# Design review: an antibody Fv against PRC-barrel

Target, PRC-barrel from Euryarchaeota: MKNQITDLIGLKIYSENGMFIGEVDDIILDIDSKRIDALAVGKLNPEVMEIKSHKGVKIPYRLVKSISDVIVIRHIPHMFRNEGEL

Starting Fv, numbered sequentially along each chain: VH: EVQLVESGGGLVQPGGSLRLSCAASGFTFSNSYMNWVRQAPGKGLEWVGEIGNEFDGYTTHYAESVKGRFTISRDDSKNSLYLQMNSLKTEDTAVYYCARILAGFNSDGNPYFTFDPWGQGTTVTVSS VL: DIVMTQTPLSLSVTPGQPASISCKSSQSIDPDIADMYFNWVLQKPGQSPQRLIYEVSNRASGVPDRFSGSGSGTDFTLKISRVEAEDVGVYYCMQPVEKSTFGQGTKLEIK

Predicted structure:
Amino acid sequence: MKNQITDLIGLKIYSENGMFIGEVDDIILDIDSKRIDALAVGKLNPEVMEIKSHKGVKIPYRLVKSISDVIVIRHIPHMFRNEGEL
Amino acid sequence: EVQLVESGGGLVQPGGSLRLSCAASGFTFSNSYMNWVRQAPGKGLEWVGEIGNEFDGYTTHYAESVKGRFTISRDDSKNSLYLQMNSLKTEDTAVYYCARILAGFNSDGNPYFTFDPWGQGTTVTVSS
Amino acid sequence: DIVMTQTPLSLSVTPGQPASISCKSSQSIDPDIADMYFNWVLQKPGQSPQRLIYEVSNRASGVPDRFSGSGSGTDFTLKISRVEAEDVGVYYCMQPVEKSTFGQGTKLEIK
């Protein structure tokens, strides 16, 4: 079964501990390798981290563990509910 | 102003105990991952341990050299981090720093993690 | 456990000359996230450690542009294009992952 890259838009992203991160807003490609570089998340779940920028964040595609009806990413040490800097 | 201030250092005999404190201000302490780092006289920096935030369940990790002897704790209502040091040895003689893990996103949206700020340190001397 | 090895451990540099410090980790922490956690820390004589470079190459506030960082994965380099007297101190690489790790330190002195 083959999926189109655009099927990722709008999928919810969760960390492997079940925390909701946000939704895929856009896909960032590495033109040279012709691979997905990152998933753009326009609005992070505010329970995950205080949002202080309107630019959104990138989730490196290498962090993705699985894709089904949702996207699951590996745990990122110290990232969530941390006092952040913009 | 974001600030960390250590206290409680002093002279103690081998086998003794000492409790260090780190007072935090200028940030939401309850969200922070906090660390202790030490530096023996004339030596490099050595990580001692970490305590996570409330979301993490206050999970602790320790360097092998202190495991079983040192206990990290925190009181979020007092914006304070603690290091309980038991069964002290002469090799525990050092300046002890507390440090916060700061997370952020740079202008490209990529995450980064760093130690900022560091405290000024408090000196522990373990000697007969 | 991961060991971070710095070379050289000591530098004696004539003012105005360049300096370079290497940091290598003994194993990949996780190449997908390692750069997010890679830092250089400076401890000037008689002072607390302070942030110098974060995310491999980003200078902390107030750090002059003669400092630059590079590398990826397990191999990282700090360069000072023209060493000045105020640059004296001990430089540490470090990664604050589950168990934070420091290099041994590189002492920079003026010759």

All structures and binding outcomes here were predicted by a model, not measured.

## 1. VH G104N

The predicted call on VH G104N was no difference from the starting design. Gly104, in CDR-H3, had only grazed target Glu85. Asparagine rested against target Gly84 and Glu85 and hydrogen-bonded to the latter's backbone, but the extra contact brought no evident benefit, and the change was not kept.

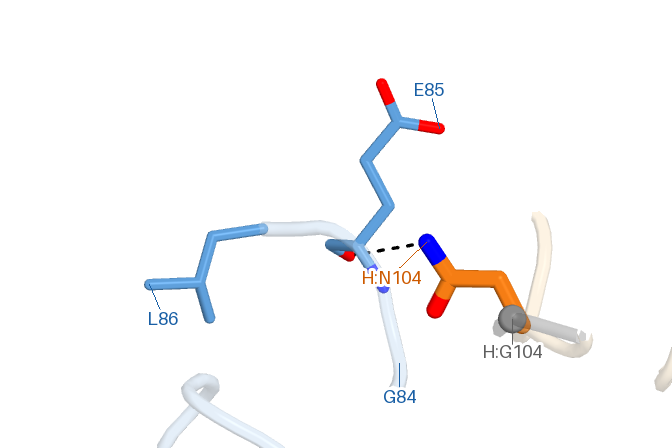
VH G104N beside target Gly84, Glu85 and Leu86, with the old side chain gray, the new one orange and target residues blue. These views use one predicted model apiece and draw its polar contacts as dashes; the text follows the consensus of the predictions, so the two can differ.

## 2. VH T28N

VH T28N left the modelled hold on the target as it was. Thr28 in CDR-H1 hydrogen-bonded to target Glu83, and asparagine kept that partner through a backbone hydrogen bond, apparently an even trade. The starting design remained the parent.

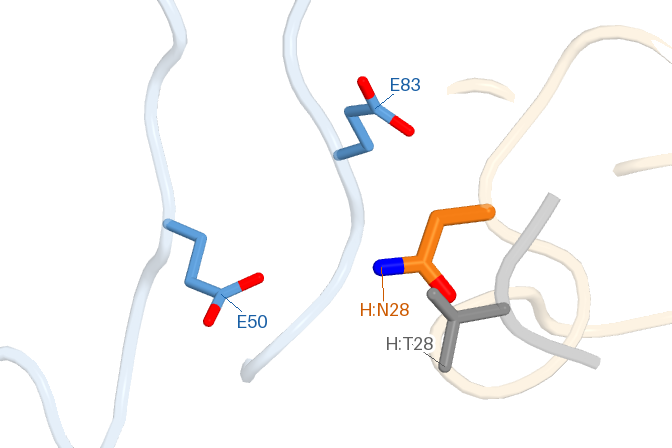
VH T28N with target Glu50 and Glu83.

## 3. VH T28Y, G109M and Y112R

Together, VH T28Y, G109M and Y112R were predicted to reduce affinity relative to the parent. The original residues hydrogen-bonded to target Glu83, Lys58 and Glu85 respectively, Gly109 doing so backbone to backbone. The mutant could not be placed reliably, so the cause stayed unresolved, although replacing a flexible glycine may have disturbed CDR-H3.

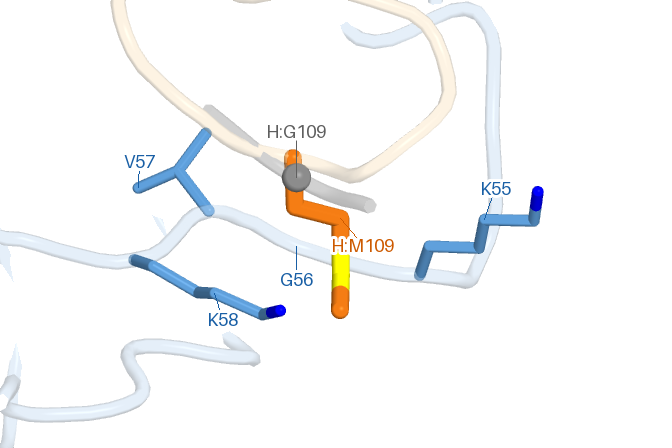
VH G109M with target Lys55 through Lys58.

## 4. VL D32E

For VL D32E, the computed call was no difference. Asp32 in CDR-L1 formed salt bridges with target Arg62 and Arg74. The longer glutamate bridged target Lys65 and Arg74 and made a backbone hydrogen bond to Arg62. Either acid seemed to suit this basic patch, and aspartate stayed.

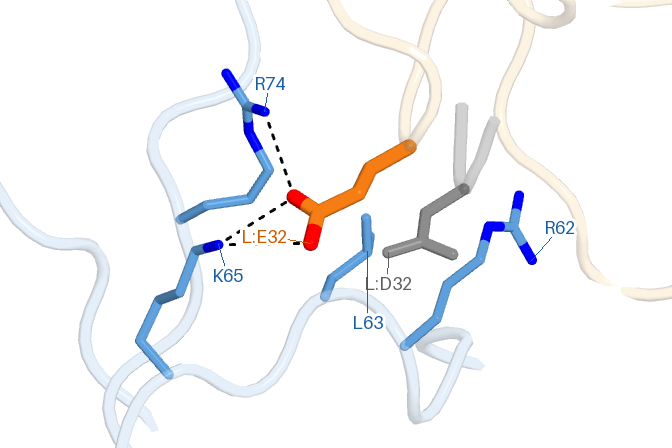
VL D32E among target Arg62, Lys65 and Arg74.

## 5. VH F105Y, VL D30Q and VL Y37M

VH F105Y with VL D30Q and Y37M left the predicted hold far looser than the parent's. VH Phe105 had nestled among hydrophobic target residues Leu44, Met49, Val57 and Met79. VL Asp30 had formed a salt bridge with target Arg74, while VL Tyr37 lay against target Pro77 and hydrogen-bonded to its backbone.

No dependable structure of the complex emerged. A hydroxyl in a nonpolar site, a lost charge and a lost hydrogen bond were all plausible causes.

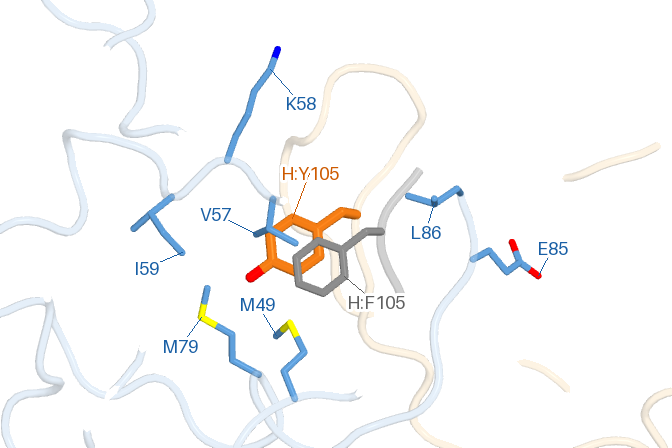
VH F105Y with target Met49, Val57 and Met79.

## 6. VL I33L and V97Y

VL I33L and V97Y were predicted to enhance affinity over the parent. Both original residues had only skimmed the target. Leu33 in CDR-L1 now packed against target Leu63, while Tyr97 in CDR-L3 met target Pro77 and made a backbone hydrogen bond to His78. Closer nonpolar packing probably helped, though neither change was tested alone. This mutant became the parent.

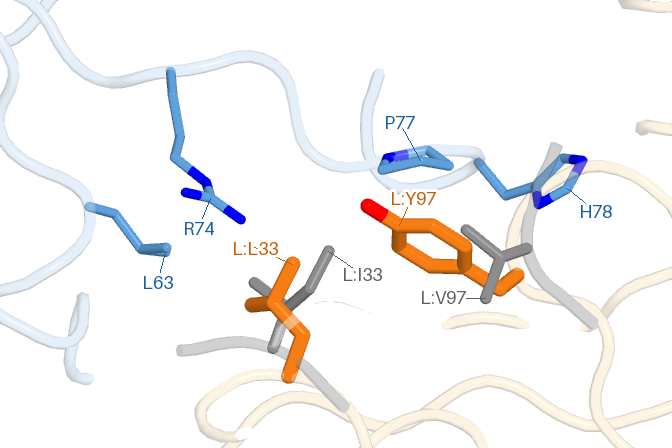
VL I33L and V97Y with target Leu63, Pro77 and His78.

## 7. VH F27H and A103R

The predicted call on VH F27H with A103R was worse. His27 lost the contact that Phe27 had with target Glu83. Arg103 traded alanine's contact with target Asn82 for His78 and Met79, hydrogen-bonding to the His78 backbone. The binder shifted, gaining some packing but losing hydrogen bonds from VH Asn53 and Ile101. Either change could have been responsible.

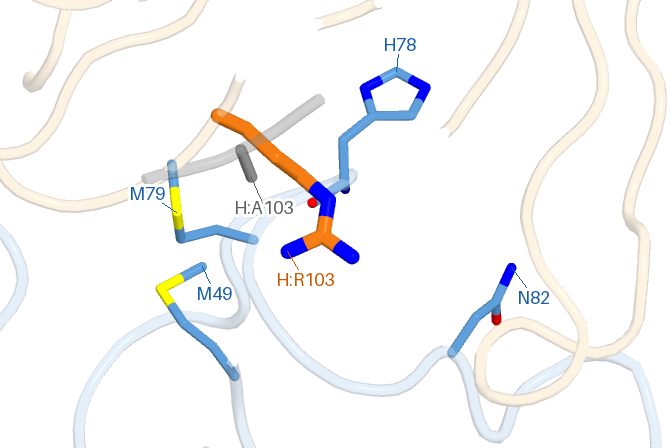
VH A103R with target Met49, His78, Met79 and Asn82.

## 8. VH N110Y

VH N110Y made the modelled hold tighter than the parent's. Asn110 in CDR-H3 had scarcely reached target Lys58. Tyrosine packed against target Ala38, Lys58 and Pro60 and hydrogen-bonded to Asp37. A broad ring with a polar tip appeared well suited to this surface and its neighboring acid. The change was carried forward.

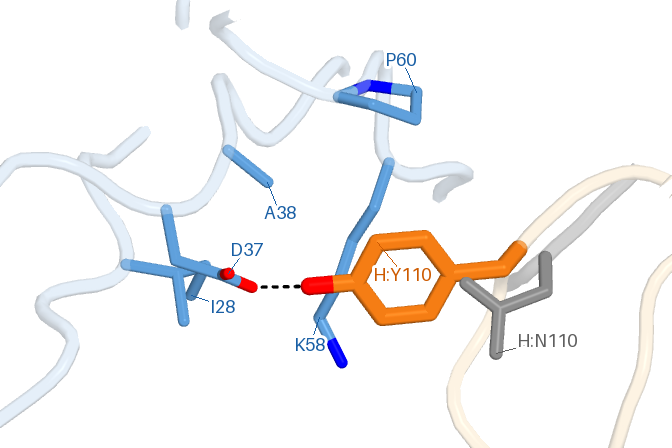
VH N110Y with target Asp37, Ala38, Lys58 and Pro60.

## 9. VH Y112H and VL Y37W

Compared with the parent, VH Y112H with VL Y37W was expected to reduce affinity. VH His112 lost an already marginal contact with target Glu85. VL Trp37 leaned on target Ile76, giving up tyrosine's packing and hydrogen bond at Pro77. VH Tyr110 also slipped off target Pro60. These losses may have outweighed packing gained elsewhere, but the two changes were not separated.

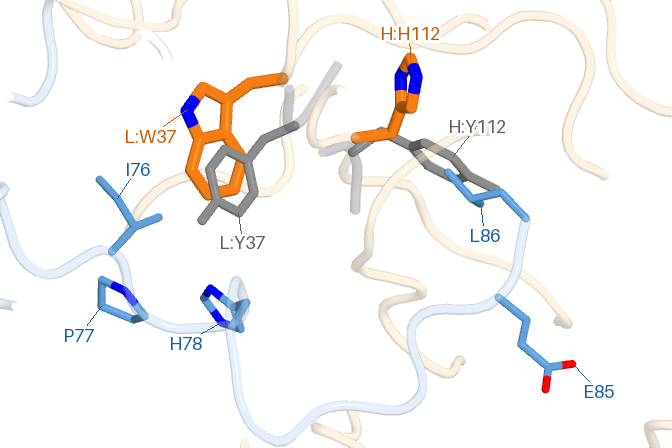
VL Y37W and VH Y112H with target Ile76, Pro77 and Glu85.

## 10. VL E98D

VL E98D drew a computed call of no difference. Glu98 in CDR-L3 rested against target Pro77, whereas the shorter aspartate made no lasting contact. That contact therefore seemed to contribute little, and the parent stood.

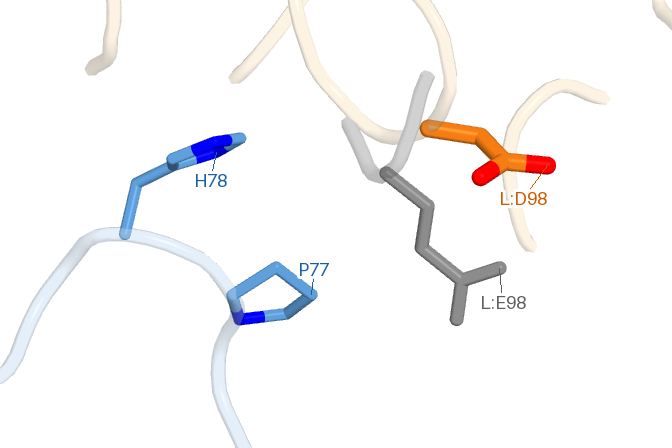
VL E98D near target Pro77 and His78.

## 11. VH A103L and VL Y97F

VH A103L with VL Y97F left the predicted hold unchanged. VH Leu103 still touched target Asn82 and added Met49 and Met79, although VH Phe105 lost Met79. VL Phe97 stayed against target Pro77 without the backbone hydrogen bond to His78. Gains and losses may have cancelled, and neither change was kept.

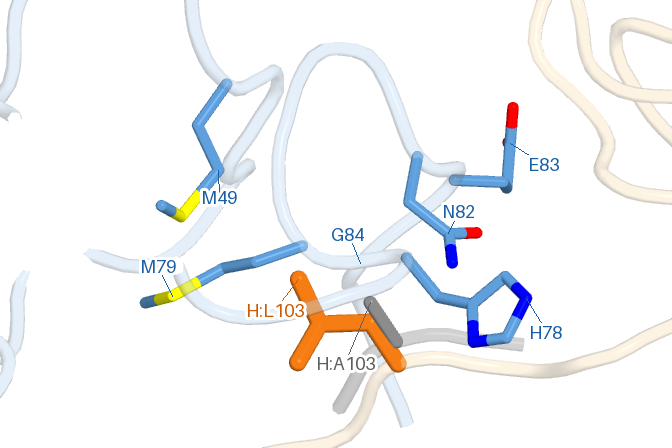
VH A103L with target Met49, Met79 and Asn82.

## 12. VH A103L

Alone, VH A103L was predicted to preserve the parent's affinity. Leucine reached beyond target Asn82 to Met49, Met79 and Gly84, and its backbone hydrogen-bonded to that of Glu85. However, VH Phe105 lost both methionines, suggesting that packing was mostly redistributed. The parent retained alanine.

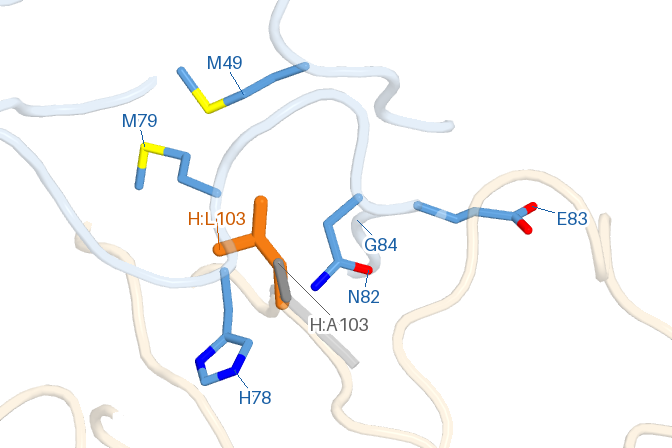
VH A103L with target Met49, Met79, Asn82 and Gly84.

## 13. VH L102V, VH Y110N and VL P96V

For VH L102V and Y110N with VL P96V, the predicted call was worse. VH Val102 kept target Glu85 but lost Gly84, and VL Val96 preserved the backbone hydrogen bond to target His78. VH Asn110 surrendered tyrosine's hydrogen bond and packing, merely brushing target Lys58. Given mutant 8, this reversion probably contributed.

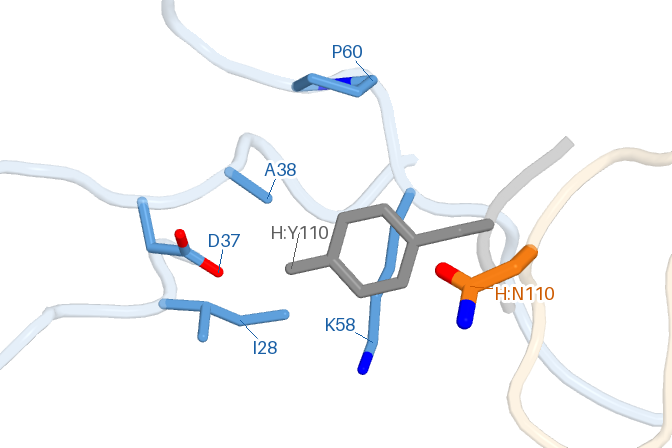
VH Y110N with target Asp37, Ala38, Lys58 and Pro60.

## 14. VH F55L and Y112L

VH F55L and Y112L left the computed hold about where it was. In CDR-H2, Leu55 kept target Met19 and Phe80 and exchanged Arg81 for Val48. Leu112 met target Leu86, where tyrosine had grazed Glu85. Neither position appeared to require a ring, though nearby contacts also rearranged. The parent was retained.

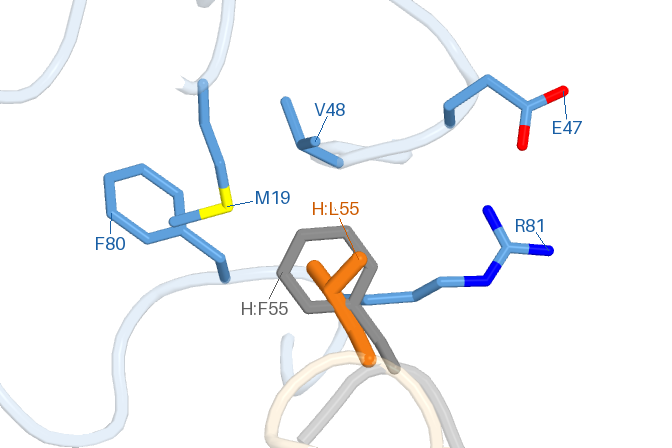
VH F55L with target Met19, Val48, Phe80 and Arg81.

## 15. VH D56N, A103F and G104N

VH D56N, A103F and G104N were predicted to enhance affinity over the parent. Position 56 made no stable target contact before or after. Phe103 kept target Asn82 and added Val48, Met49 and Met79, although VH Phe105 lost Met79. Asn104 also touched target Met49, where glycine had only skimmed Glu85.

An aromatic ring spanning this hydrophobic patch seemed the likeliest explanation, since leucine had not reached target Val48 and G104N had been neutral in the starting design. Still, A103F was never isolated. All three changes were carried forward.

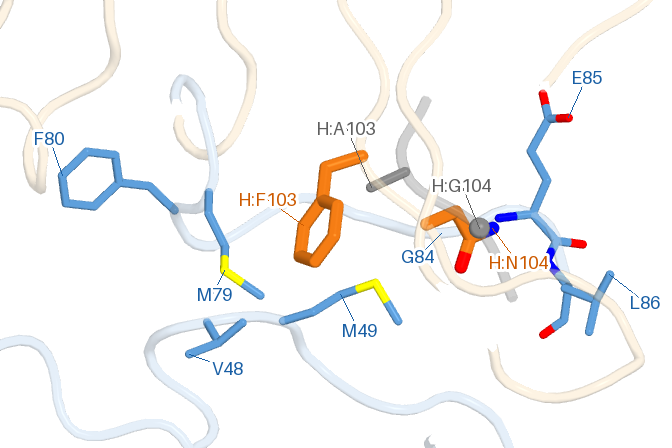
VH A103F and G104N with target Val48, Met49, Met79 and Glu85.

## 16. VH Y33D

The modelled call on VH Y33D was no difference. Tyr33 in CDR-H1 packed against target His78. Aspartate hydrogen-bonded to it instead, while VH Glu50 lost its own bond and packing there. One acid apparently stood in for another, and tyrosine was retained.

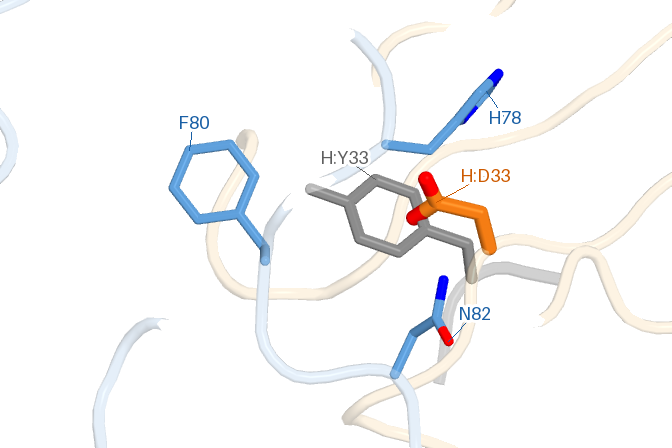
VH Y33D with target His78, Phe80 and Asn82.

## 17. VH Y33D, F103A and Y110N

VH Y33D, F103A and Y110N left the predicted hold far looser than the parent's. Asp33 again replaced VH Glu50 at target His78. Ala103 kept only target Asn82, and Asn110 hardly reached Lys58. Because Y33D alone was neutral, losing the two CDR-H3 rings probably explained most of the drop.

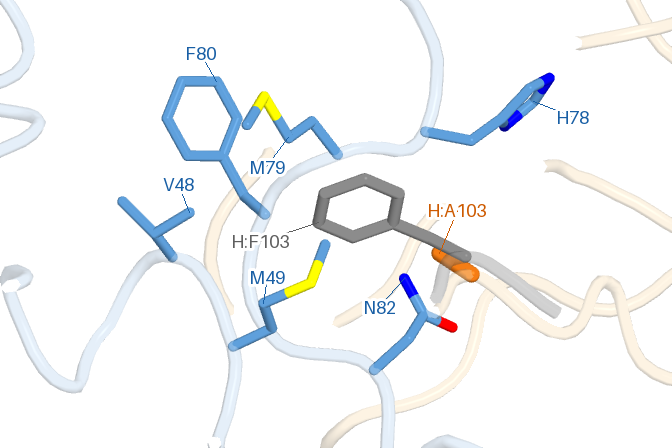
VH F103A with target Val48, Met49, Met79 and Asn82.

## The final design

Mutant 15 was the best overall, with far better predicted binding than the starting design. It carried VH D56N, A103F, G104N and N110Y, plus VL I33L and V97Y, and its interface was modelled with confidence.

Final Fv: VH: EVQLVESGGGLVQPGGSLRLSCAASGFTFSNSYMNWVRQAPGKGLEWVGEIGNEFNGYTTHYAESVKGRFTISRDDSKNSLYLQMNSLKTEDTAVYYCARILFNFNSDGYPYFTFDPWGQGTTVTVSS VL: DIVMTQTPLSLSVTPGQPASISCKSSQSIDPDLADMYFNWVLQKPGQSPQRLIYEVSNRASGVPDRFSGSGSGTDFTLKISRVEAEDVGVYYCMQPYEKSTFGQGTKLEIK

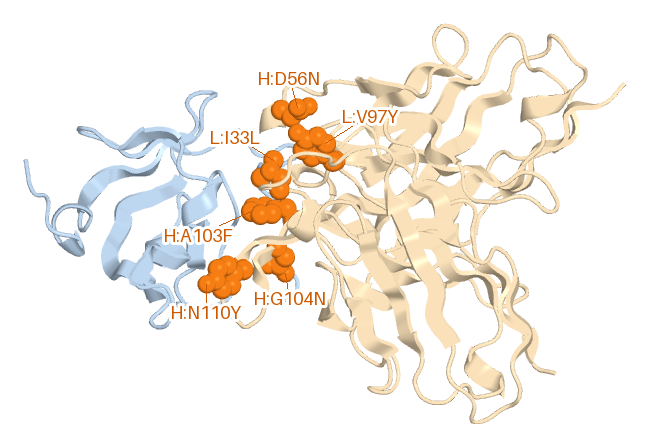
The whole final complex, with the target pale blue, the binder pale orange and side chains that differ from the start as orange spheres.

## What this target wanted from a binder

The predictions favored aromatic side chains in CDR-H3. The clearest case was VH Tyr110, packed against target Ala38, Lys58 and Pro60 and bonded to Asp37. VH Phe103 and Phe105 covered the hydrophobic patch around target Met49, though their support came from combined changes. Extra contacts did not always help, particularly when they displaced a neighbor's.

In VL, the favored design set Asp30 and Asp32 against the basic patch around target Arg74, with glutamate tolerated at 32. It also placed Leu33 against target Leu63, a ring at 97 against Pro77, and Tyr37 on the Pro77 backbone. Target His78 accepted an acidic partner from either VH 50 or VH 33.

The predictions argued against shrinking VH Tyr110, especially together with Phe103. They also disfavored combinations that placed arginine at VH 103, replaced VH Gly109, added a hydroxyl to VH Phe105, neutralized VL Asp30 or replaced VL Tyr37, although none of those changes was tested alone.